The binder, an antibody Fv, covers a patch of loops and short strands on the ferredoxin subunit of a non-heme iron oxygenase from Acidobacteriota. All structures and binding outcomes here are computed predictions, not measurements.

Target: MGRLIKVANKSDLESGNGLCIEVDGRAIAVFNVNGEYFALDNTCIHRGGPLGEGFVDTVNCTVQCPWHGWIYSLQTGEATFNPGSKVEKFAVLVEGEDIKVEFD

Starting design: VH: QVQLQESGAEVMKPGASVKISCKATGYTFTSYTIEWMKQRPGGGLEYIGEIVLFLGKGYYNEKFKGKATFTADTSSNTAYMQLSSLTSEDSAVYYCARDDPPIEYWGQGTTLTVSS VL: DIELTQSPATLSVTPGDSVSLSCRASQSVGKRLHWYQQKSHEPPRLLIKYASESLSGIPSRFSGSGSGTDFTLSINSVETEDFGMYFCGQTQGKTVTFGGGTKLEIK

Structure prediction before any mutation:
Amino acid sequence: MGRLIKVANKSDLESGNGLCIEVDGRAIAVFNVNGEYFALDNTCIHRGGPLGEGFVDTVNCTVQCPWHGWIYSLQTGEATFNPGSKVEKFAVLVEGEDIKVEFD
Amino acid sequence: QVQLQESGAEVMKPGASVKISCKATGYTFTSYTIEWMKQRPGGGLEYIGEIVLFLGKGYYNEKFKGKATFTADTSSNTAYMQLSSLTSEDSAVYYCARDDPPIEYWGQGTTLTVSS
Amino acid sequence: DIELTQSPATLSVTPGDSVSLSCRASQSVGKRLHWYQQKSHEPPRLLIKYASESLSGIPSRFSGSGSGTDFTLSINSVETEDFGMYFCGQTQGKTVTFGGGTKLEIK
Repeated sequence: MGRLIKVANKSDLESGNGLCIEVDGRAIAVFNVNGEYFALDNTCIHRGGPLGEGFVDTVNCTVQCPWHGWIYSLQTGEATFNPGSKVEKFAVLVEGEDIKVEFD
Repeated sequence: QVQLQESGAEVMKPGASVKISCKATGYTFTSYTIEWMKQRPGGGLEYIGEIVLFLGKGYYNEKFKGKATFTADTSSNTAYMQLSSLTSEDSAVYYCARDDPPIEYWGQGTTLTVSS
Repeated sequence: DIELTQSPATLSVTPGDSVSLSCRASQSVGKRLHWYQQKSHEPPRLLIKYASESLSGIPSRFSGSGSGTDFTLSINSVETEDFGMYFCGQTQGKTVTFGGGTKLEIK
């Protein structure tokens, strides 16, 4: 089992929002979609845009990069139109008020 | 085979507009972004911007806003760049390219000459 | 915009020589630095992506190294077909930028 790192409190992350946290020199984006939490590499495949600052679609469970509009599934990390293009997805664990991300 | 075929060389008068085409074959056109670059004689490459085909939306280098306009026709797998209000400074070779990423497959280039 | 400075501007060599070309970024681009070759009257050809990743169809004598702001393209034992222009390009920012190029020419 990998290492769990606290990245936020539940109160810091409302539904429909994302945030960016640096963990071990990596930028990680964490999202809340109607009480379910997701974590992706923050770095858009296209030009490195910050996914944690992107537009979250709570219906389709996606995030759109704020730079050039690339759209990623929060469930898989895959680009919705380019399935061969994906960002790394991380497991999220909620313990009490703590949102934690699992790293290997 | 991924191929990008640009339209032929153009000779234009100052003040005119020109539309350069970039026909894509060998892949699913709407799955990739098409980039546009300018190269003046003896000069380096300059990024004009891109069209994100699955959105149908252009994104522009600030230096080229108002100069360049990107469109596409998905039925013919063709991207277009229109350059307006031409001046001698627009004389260059223009490339379209597919962003994989990174930018990997290039058209052959379209030479534009703007002279009075 | 992130500026890329290439050096030297011109490199004159004899076939069989090994050479290194430099690209320096005005701010960190991580590994998002790519190398292109351009021969006269041809479009650029991608040689190395993401600083050091090789591509199918590119001779193994081409290799890249570096991260952050300092990058090197190495050509081990230059062949006559290698003469031409070499550009670095970065894809870290919203706007792609390219270096001014290094001309590799026969001595």

Numbering runs sequentially along each chain, and residues labelled heavy or light belong to the binder. At the start, heavy E35, E50 and D99 form salt bridges with target R47, and the latter two hydrogen-bond to target H46. Heavy P101 rests against target I45 and W70, and light K94 against target W67. Each round is compared with the baseline, the best design so far.

Round 1 swaps light G93I in CDR-L3, where the glycine grazes target R47 and W67. With isoleucine, predicted affinity falls. The side chain adds no real contact, and light K94 loses its backbone hydrogen bond to target H68. The loop may need a shape that a β-branched residue resists.

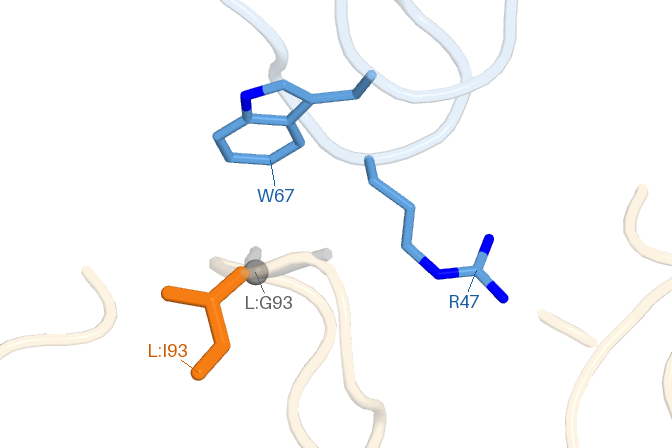
Light G93I beside target R47 and W67, with the old side chain gray, the new one orange and target residues blue. Each close-up shows one of several predicted models, with close polar atoms joined by dashes; the discussion ignores those that don't recur across predictions.

Round 2 tries heavy Y59F, at a CDR-H2 tyrosine lying against target H68. Introduce it and modelled binding does not shift. Phenylalanine keeps the contact, so the hydroxyl seems dispensable. Elsewhere, heavy S31 gains a hydrogen bond to the target F81 backbone and heavy D99 loses its salt bridge.

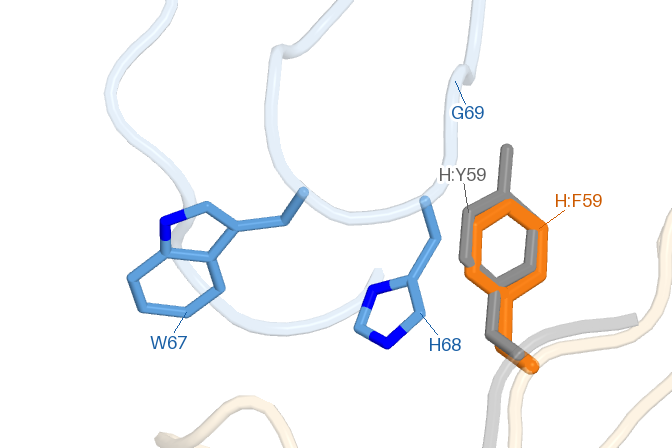
Heavy Y59F with target W67, H68 and G69.

Round 3 makes light R32S in CDR-L1, where arginine hydrogen-bonds to the backbone of target C44 and I45. The variant shows reduced predicted binding. Serine holds no lasting contact and is probably too short to reach that loop.

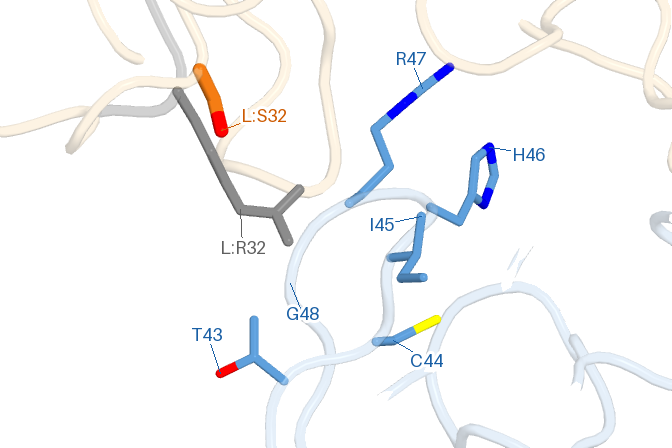
Light R32S with target residues T43 through G48.

Round 4 is heavy F54L, replacing a CDR-H2 ring that leans on target F81. Against the baseline, its computed binding is judged equivalent. Leucine leans on the same residue, suggesting that nonpolar bulk is enough here.

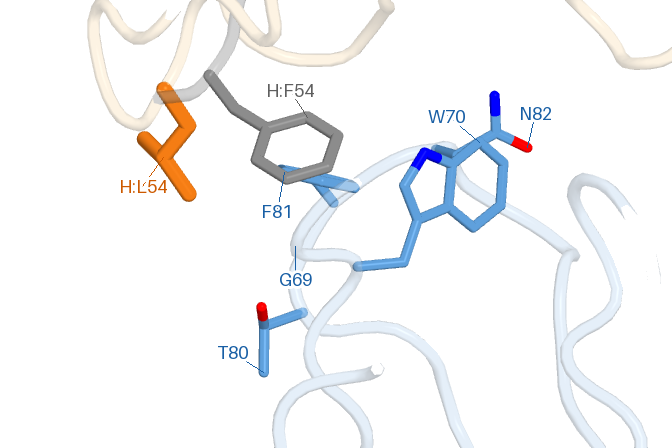
Heavy F54L near target W70 and F81.

Round 5 tries heavy T33V, at a CDR-H1 threonine that only brushes target W70. Predicted binding after the swap is worse than the baseline's. Valine packs against the tryptophan, but the lost hydroxyl may matter more beside the polar target H46.

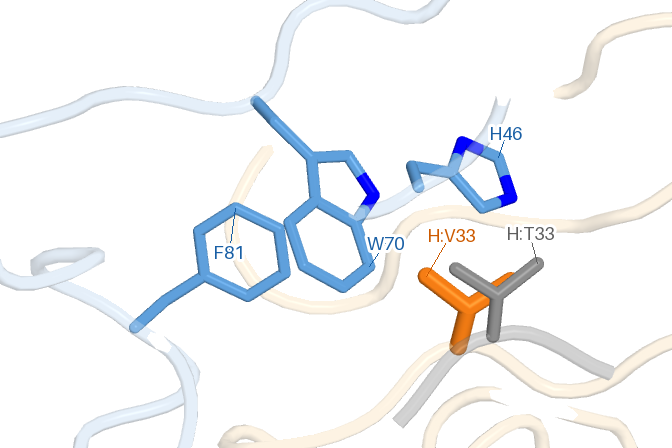
Heavy T33V with target H46, W70 and F81.

Round 6 takes the same lightly touching threonine through heavy T33D. With aspartate, predicted affinity rises. It packs against target W70 and hydrogen-bonds to both W70 and H46, whose ring NH groups are plausible partners for a carboxylate. T33D enters the baseline.

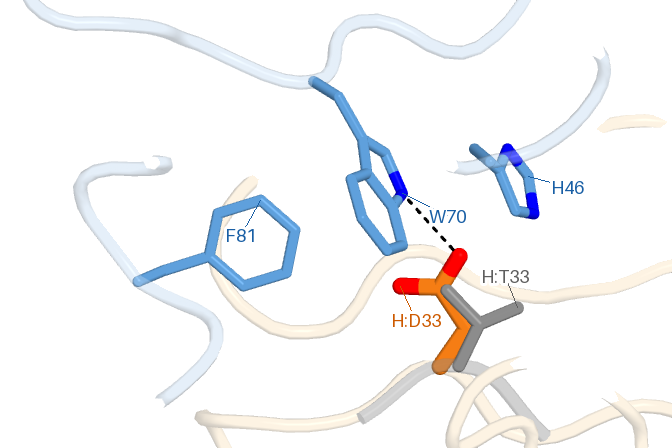
Heavy T33D with target H46, W70 and F81.

Round 7 combines heavy D33T, removing that aspartate, with light Q92L and T95V in CDR-L3. Light Q92 skims target R47 and G48, while light T95 has no consistent contact. Introduce all three and expected binding does not move. The aspartate's hydrogen bonds vanish and the light swaps add no contacts, but heavy S31, Y32 and D100 now engage target N82, which may compensate. The baseline stands.

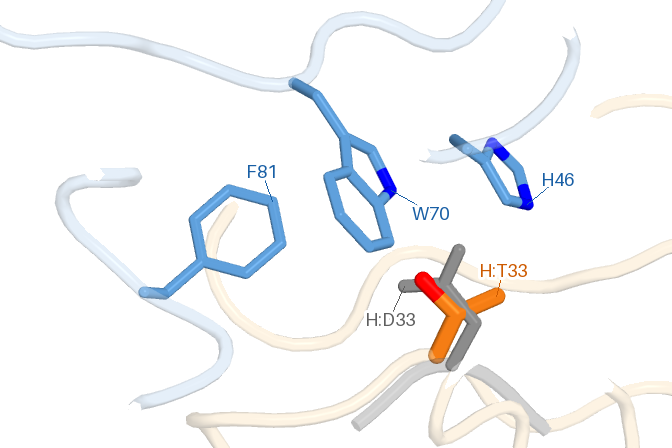
Heavy D33T with target H46, W70 and F81.

Round 8 brings heavy Y32G, D33Y and F54Y. The old residues respectively graze target N82, bond to target H46 and W70, and rest on target F81. The variant shows greatly reduced predicted binding. Heavy Y54 adds a hydrogen bond to the target G69 backbone, but heavy Y33 offers only packing, and heavy D99 loses its bond to target H46. Crowding around that histidine is a plausible cause, though no swap is isolated.

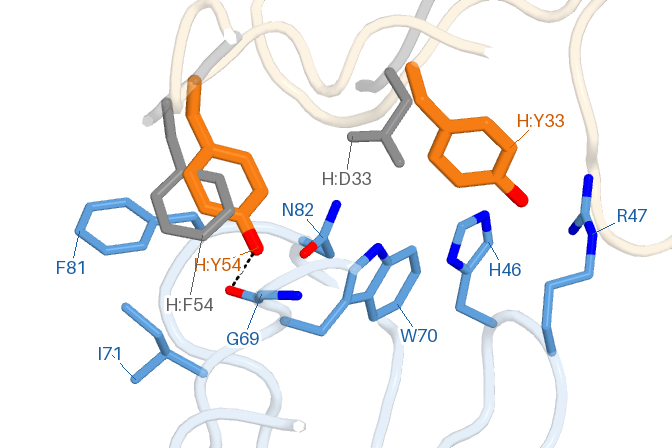
Heavy D33Y and F54Y near target H46, G69, W70 and F81.

Round 9 is heavy V52Q, at a CDR-H2 valine just touching target H68. Its computed binding is judged worse than the baseline's. Glutamine hydrogen-bonds to the target G69 backbone and meets target F81, so the contacts do not explain the drop. Burying a polar amide may cost more than it returns.

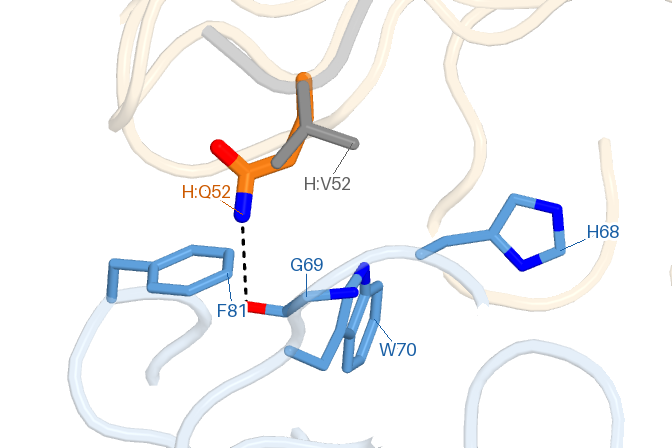
Heavy V52Q with target H68, G69, W70 and F81.

Round 10 shortens the glutamine skimming target R47 and G48, with light Q92N. Predicted binding afterwards is better than the baseline's. Asparagine itself hardly touches the target, but light R32 now packs against target R47, so the benefit is probably indirect. Q92N is carried forward.

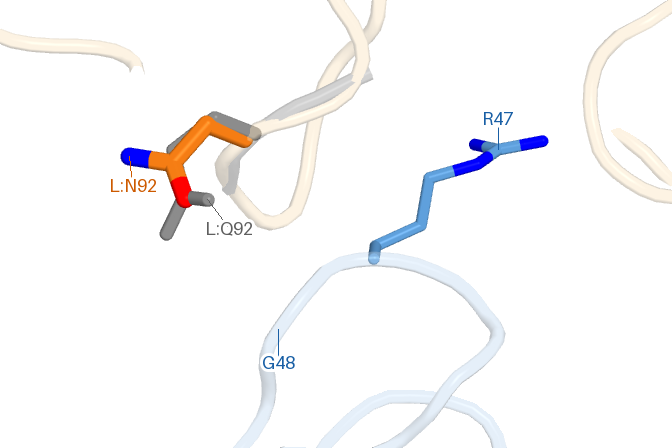
Light Q92N with target R47 and G48.

Round 11 tries light R32V. The arginine now bonds to the backbone of target C44, I45 and H46, besides lying against target R47. With valine, predicted affinity falls steeply. The position loses its hold, light T91 leaves target R47, and heavy Y59 loses a hydrogen bond to the target H68 backbone. Arginine's reach and hydrogen-bond donors both appear to count.

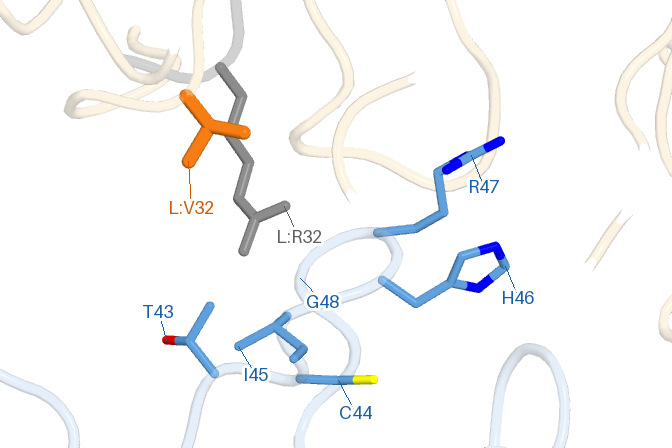
Light R32V with target residues T43 through G48.

Round 12 combines heavy L55Y with light R32I and G93E. The CDR-H2 leucine rests on target G69, the arginine grips the target C44–H46 backbone, and the glycine now bonds backbone to backbone with target R47. Introduce these and modelled binding declines sharply. Heavy Y55 hydrogen-bonds to target Q64 and G69, and light E93 keeps the backbone bond, but light I32 makes no stable contact. Losing the arginine is the likeliest cause, given rounds 3 and 11, though the other swaps may contribute.

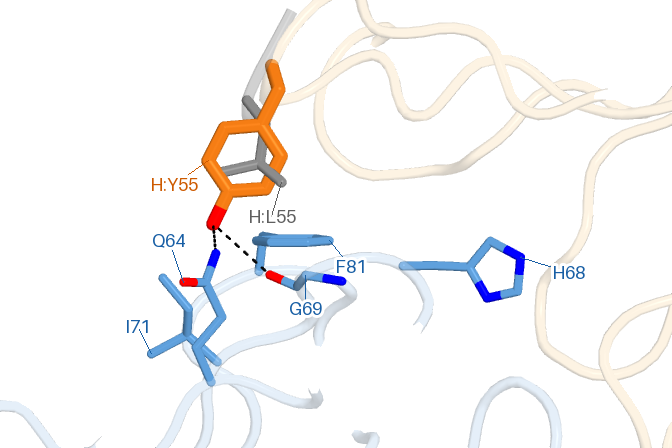
Heavy L55Y near target Q64, G69 and F81.

Round 13 is heavy L55I, again at the leucine on target G69. The variant shows unchanged predicted binding. Isoleucine covers the same glycine, apparently just as well in this setting. The baseline keeps leucine.

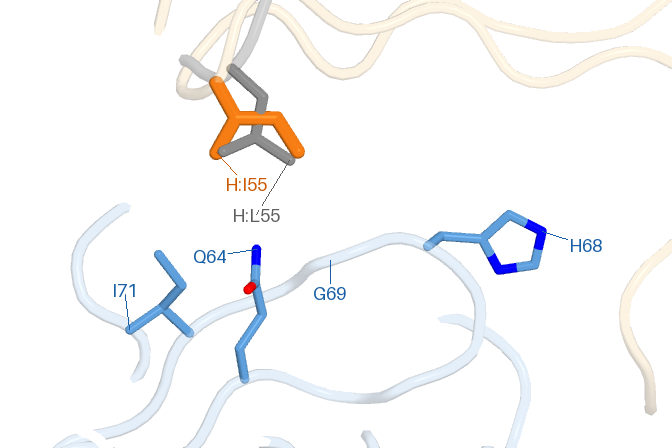
Heavy L55I with target Q64, H68, G69 and I71.

Round 14 makes heavy V52L, Y59F and D99E. The valine grazes target H68, the tyrosine packs on it and bonds to its backbone, and the CDR-H3 aspartate engages target H46 and R47. Computed binding is judged better than the baseline's. Heavy L52 spreads across target H68, G69 and W70, while heavy F54 reaches W70 and heavy L55 eases off G69. Heavy F59 keeps only the packing, and heavy E99 retains the aspartate's partners. Fuller packing or the longer acid could be responsible, and all three swaps join the baseline.

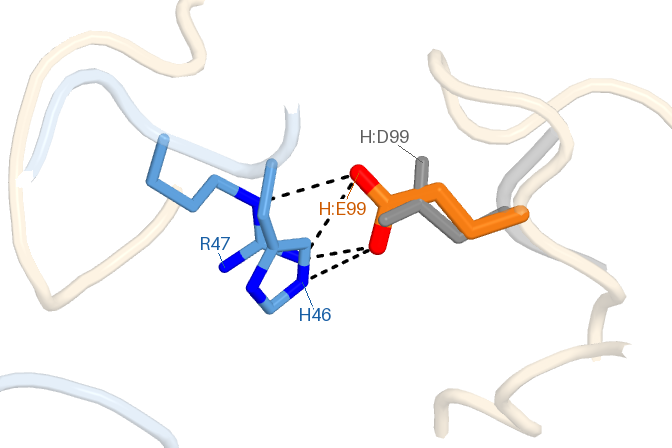
Heavy D99E with target H46 and R47.

Round 15 combines heavy L52V, L55I and F59Y. The outgoing residues respectively cover target H68 to W70, skim target Q64, G69 and I71, and lie against target H68. Predicted binding is on par with the baseline's. Heavy V52 meets target F81, heavy I55 covers target G69, and heavy Y59 regains its backbone bond. Since heavy E99 remains, it may account for much of the previous gain, although it is never tested alone. The baseline stands.

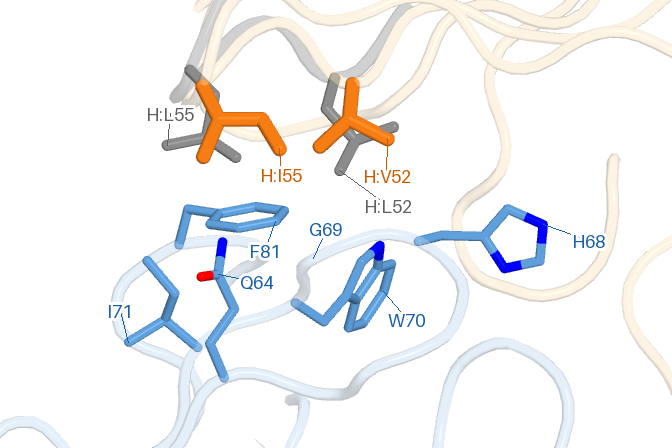
Heavy L52V and L55I near target H68, G69, W70 and F81.

Round 16 makes heavy L55I by itself, at the leucine skimming target Q64, G69 and I71. With this swap, predicted affinity falls. Isoleucine touches the same residues just as faintly, and heavy F54 loses target W70. The swap seems tolerated alongside heavy V52 but not heavy L52, perhaps because the larger neighbor leaves less room.

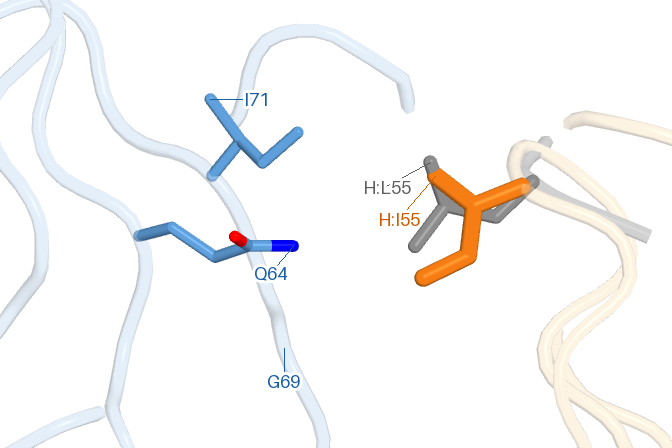
Heavy L55I with target Q64, G69 and I71.

The best design is that of round 14, carrying heavy T33D, V52L, Y59F and D99E with light Q92N. Its predicted binding is far better than the starting design's, and its interface is modelled with confidence.

Final design: VH: QVQLQESGAEVMKPGASVKISCKATGYTFTSYDIEWMKQRPGGGLEYIGEILLFLGKGFYNEKFKGKATFTADTSSNTAYMQLSSLTSEDSAVYYCAREDPPIEYWGQGTTLTVSS VL: DIELTQSPATLSVTPGDSVSLSCRASQSVGKRLHWYQQKSHEPPRLLIKYASESLSGIPSRFSGSGSGTDFTLSINSVETEDFGMYFCGQTNGKTVTFGGGTKLEIK

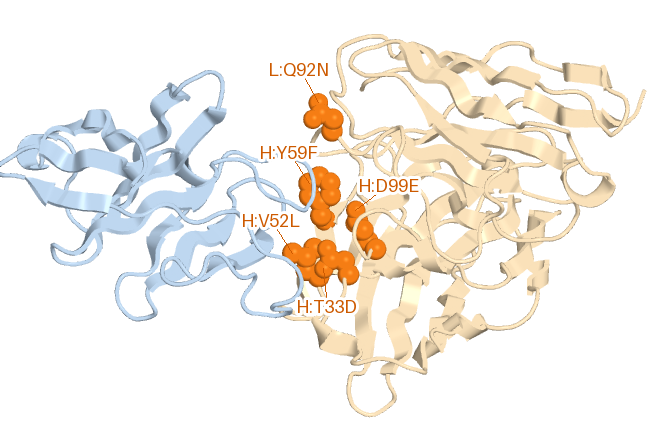
The whole final complex, with the target pale blue, the binder pale orange and side chains that differ from the start as orange spheres.

The predictions favor an acidic pocket around target H46 and R47, built from heavy E35, E50 and E99, with a small polar residue, preferably aspartate, at heavy 33. They favor arginine at light 32 to reach the target C44–H46 backbone, with asparagine at light 92 and glycine at light 93 nearby. Target H68, G69, W70 and F81 suit nonpolar packing from CDR-H2, where heavy 54 accepts phenylalanine or leucine and heavy 59 phenylalanine or tyrosine. Heavy P101 and light K94 complete the cover over target I45 and W67.

The predictions argue most strongly against replacing light R32 with a short or nonpolar residue. They also disfavor isoleucine at light 93, glutamine at heavy 52, valine and possibly tyrosine at heavy 33, and isoleucine at heavy 55 when heavy 52 is leucine.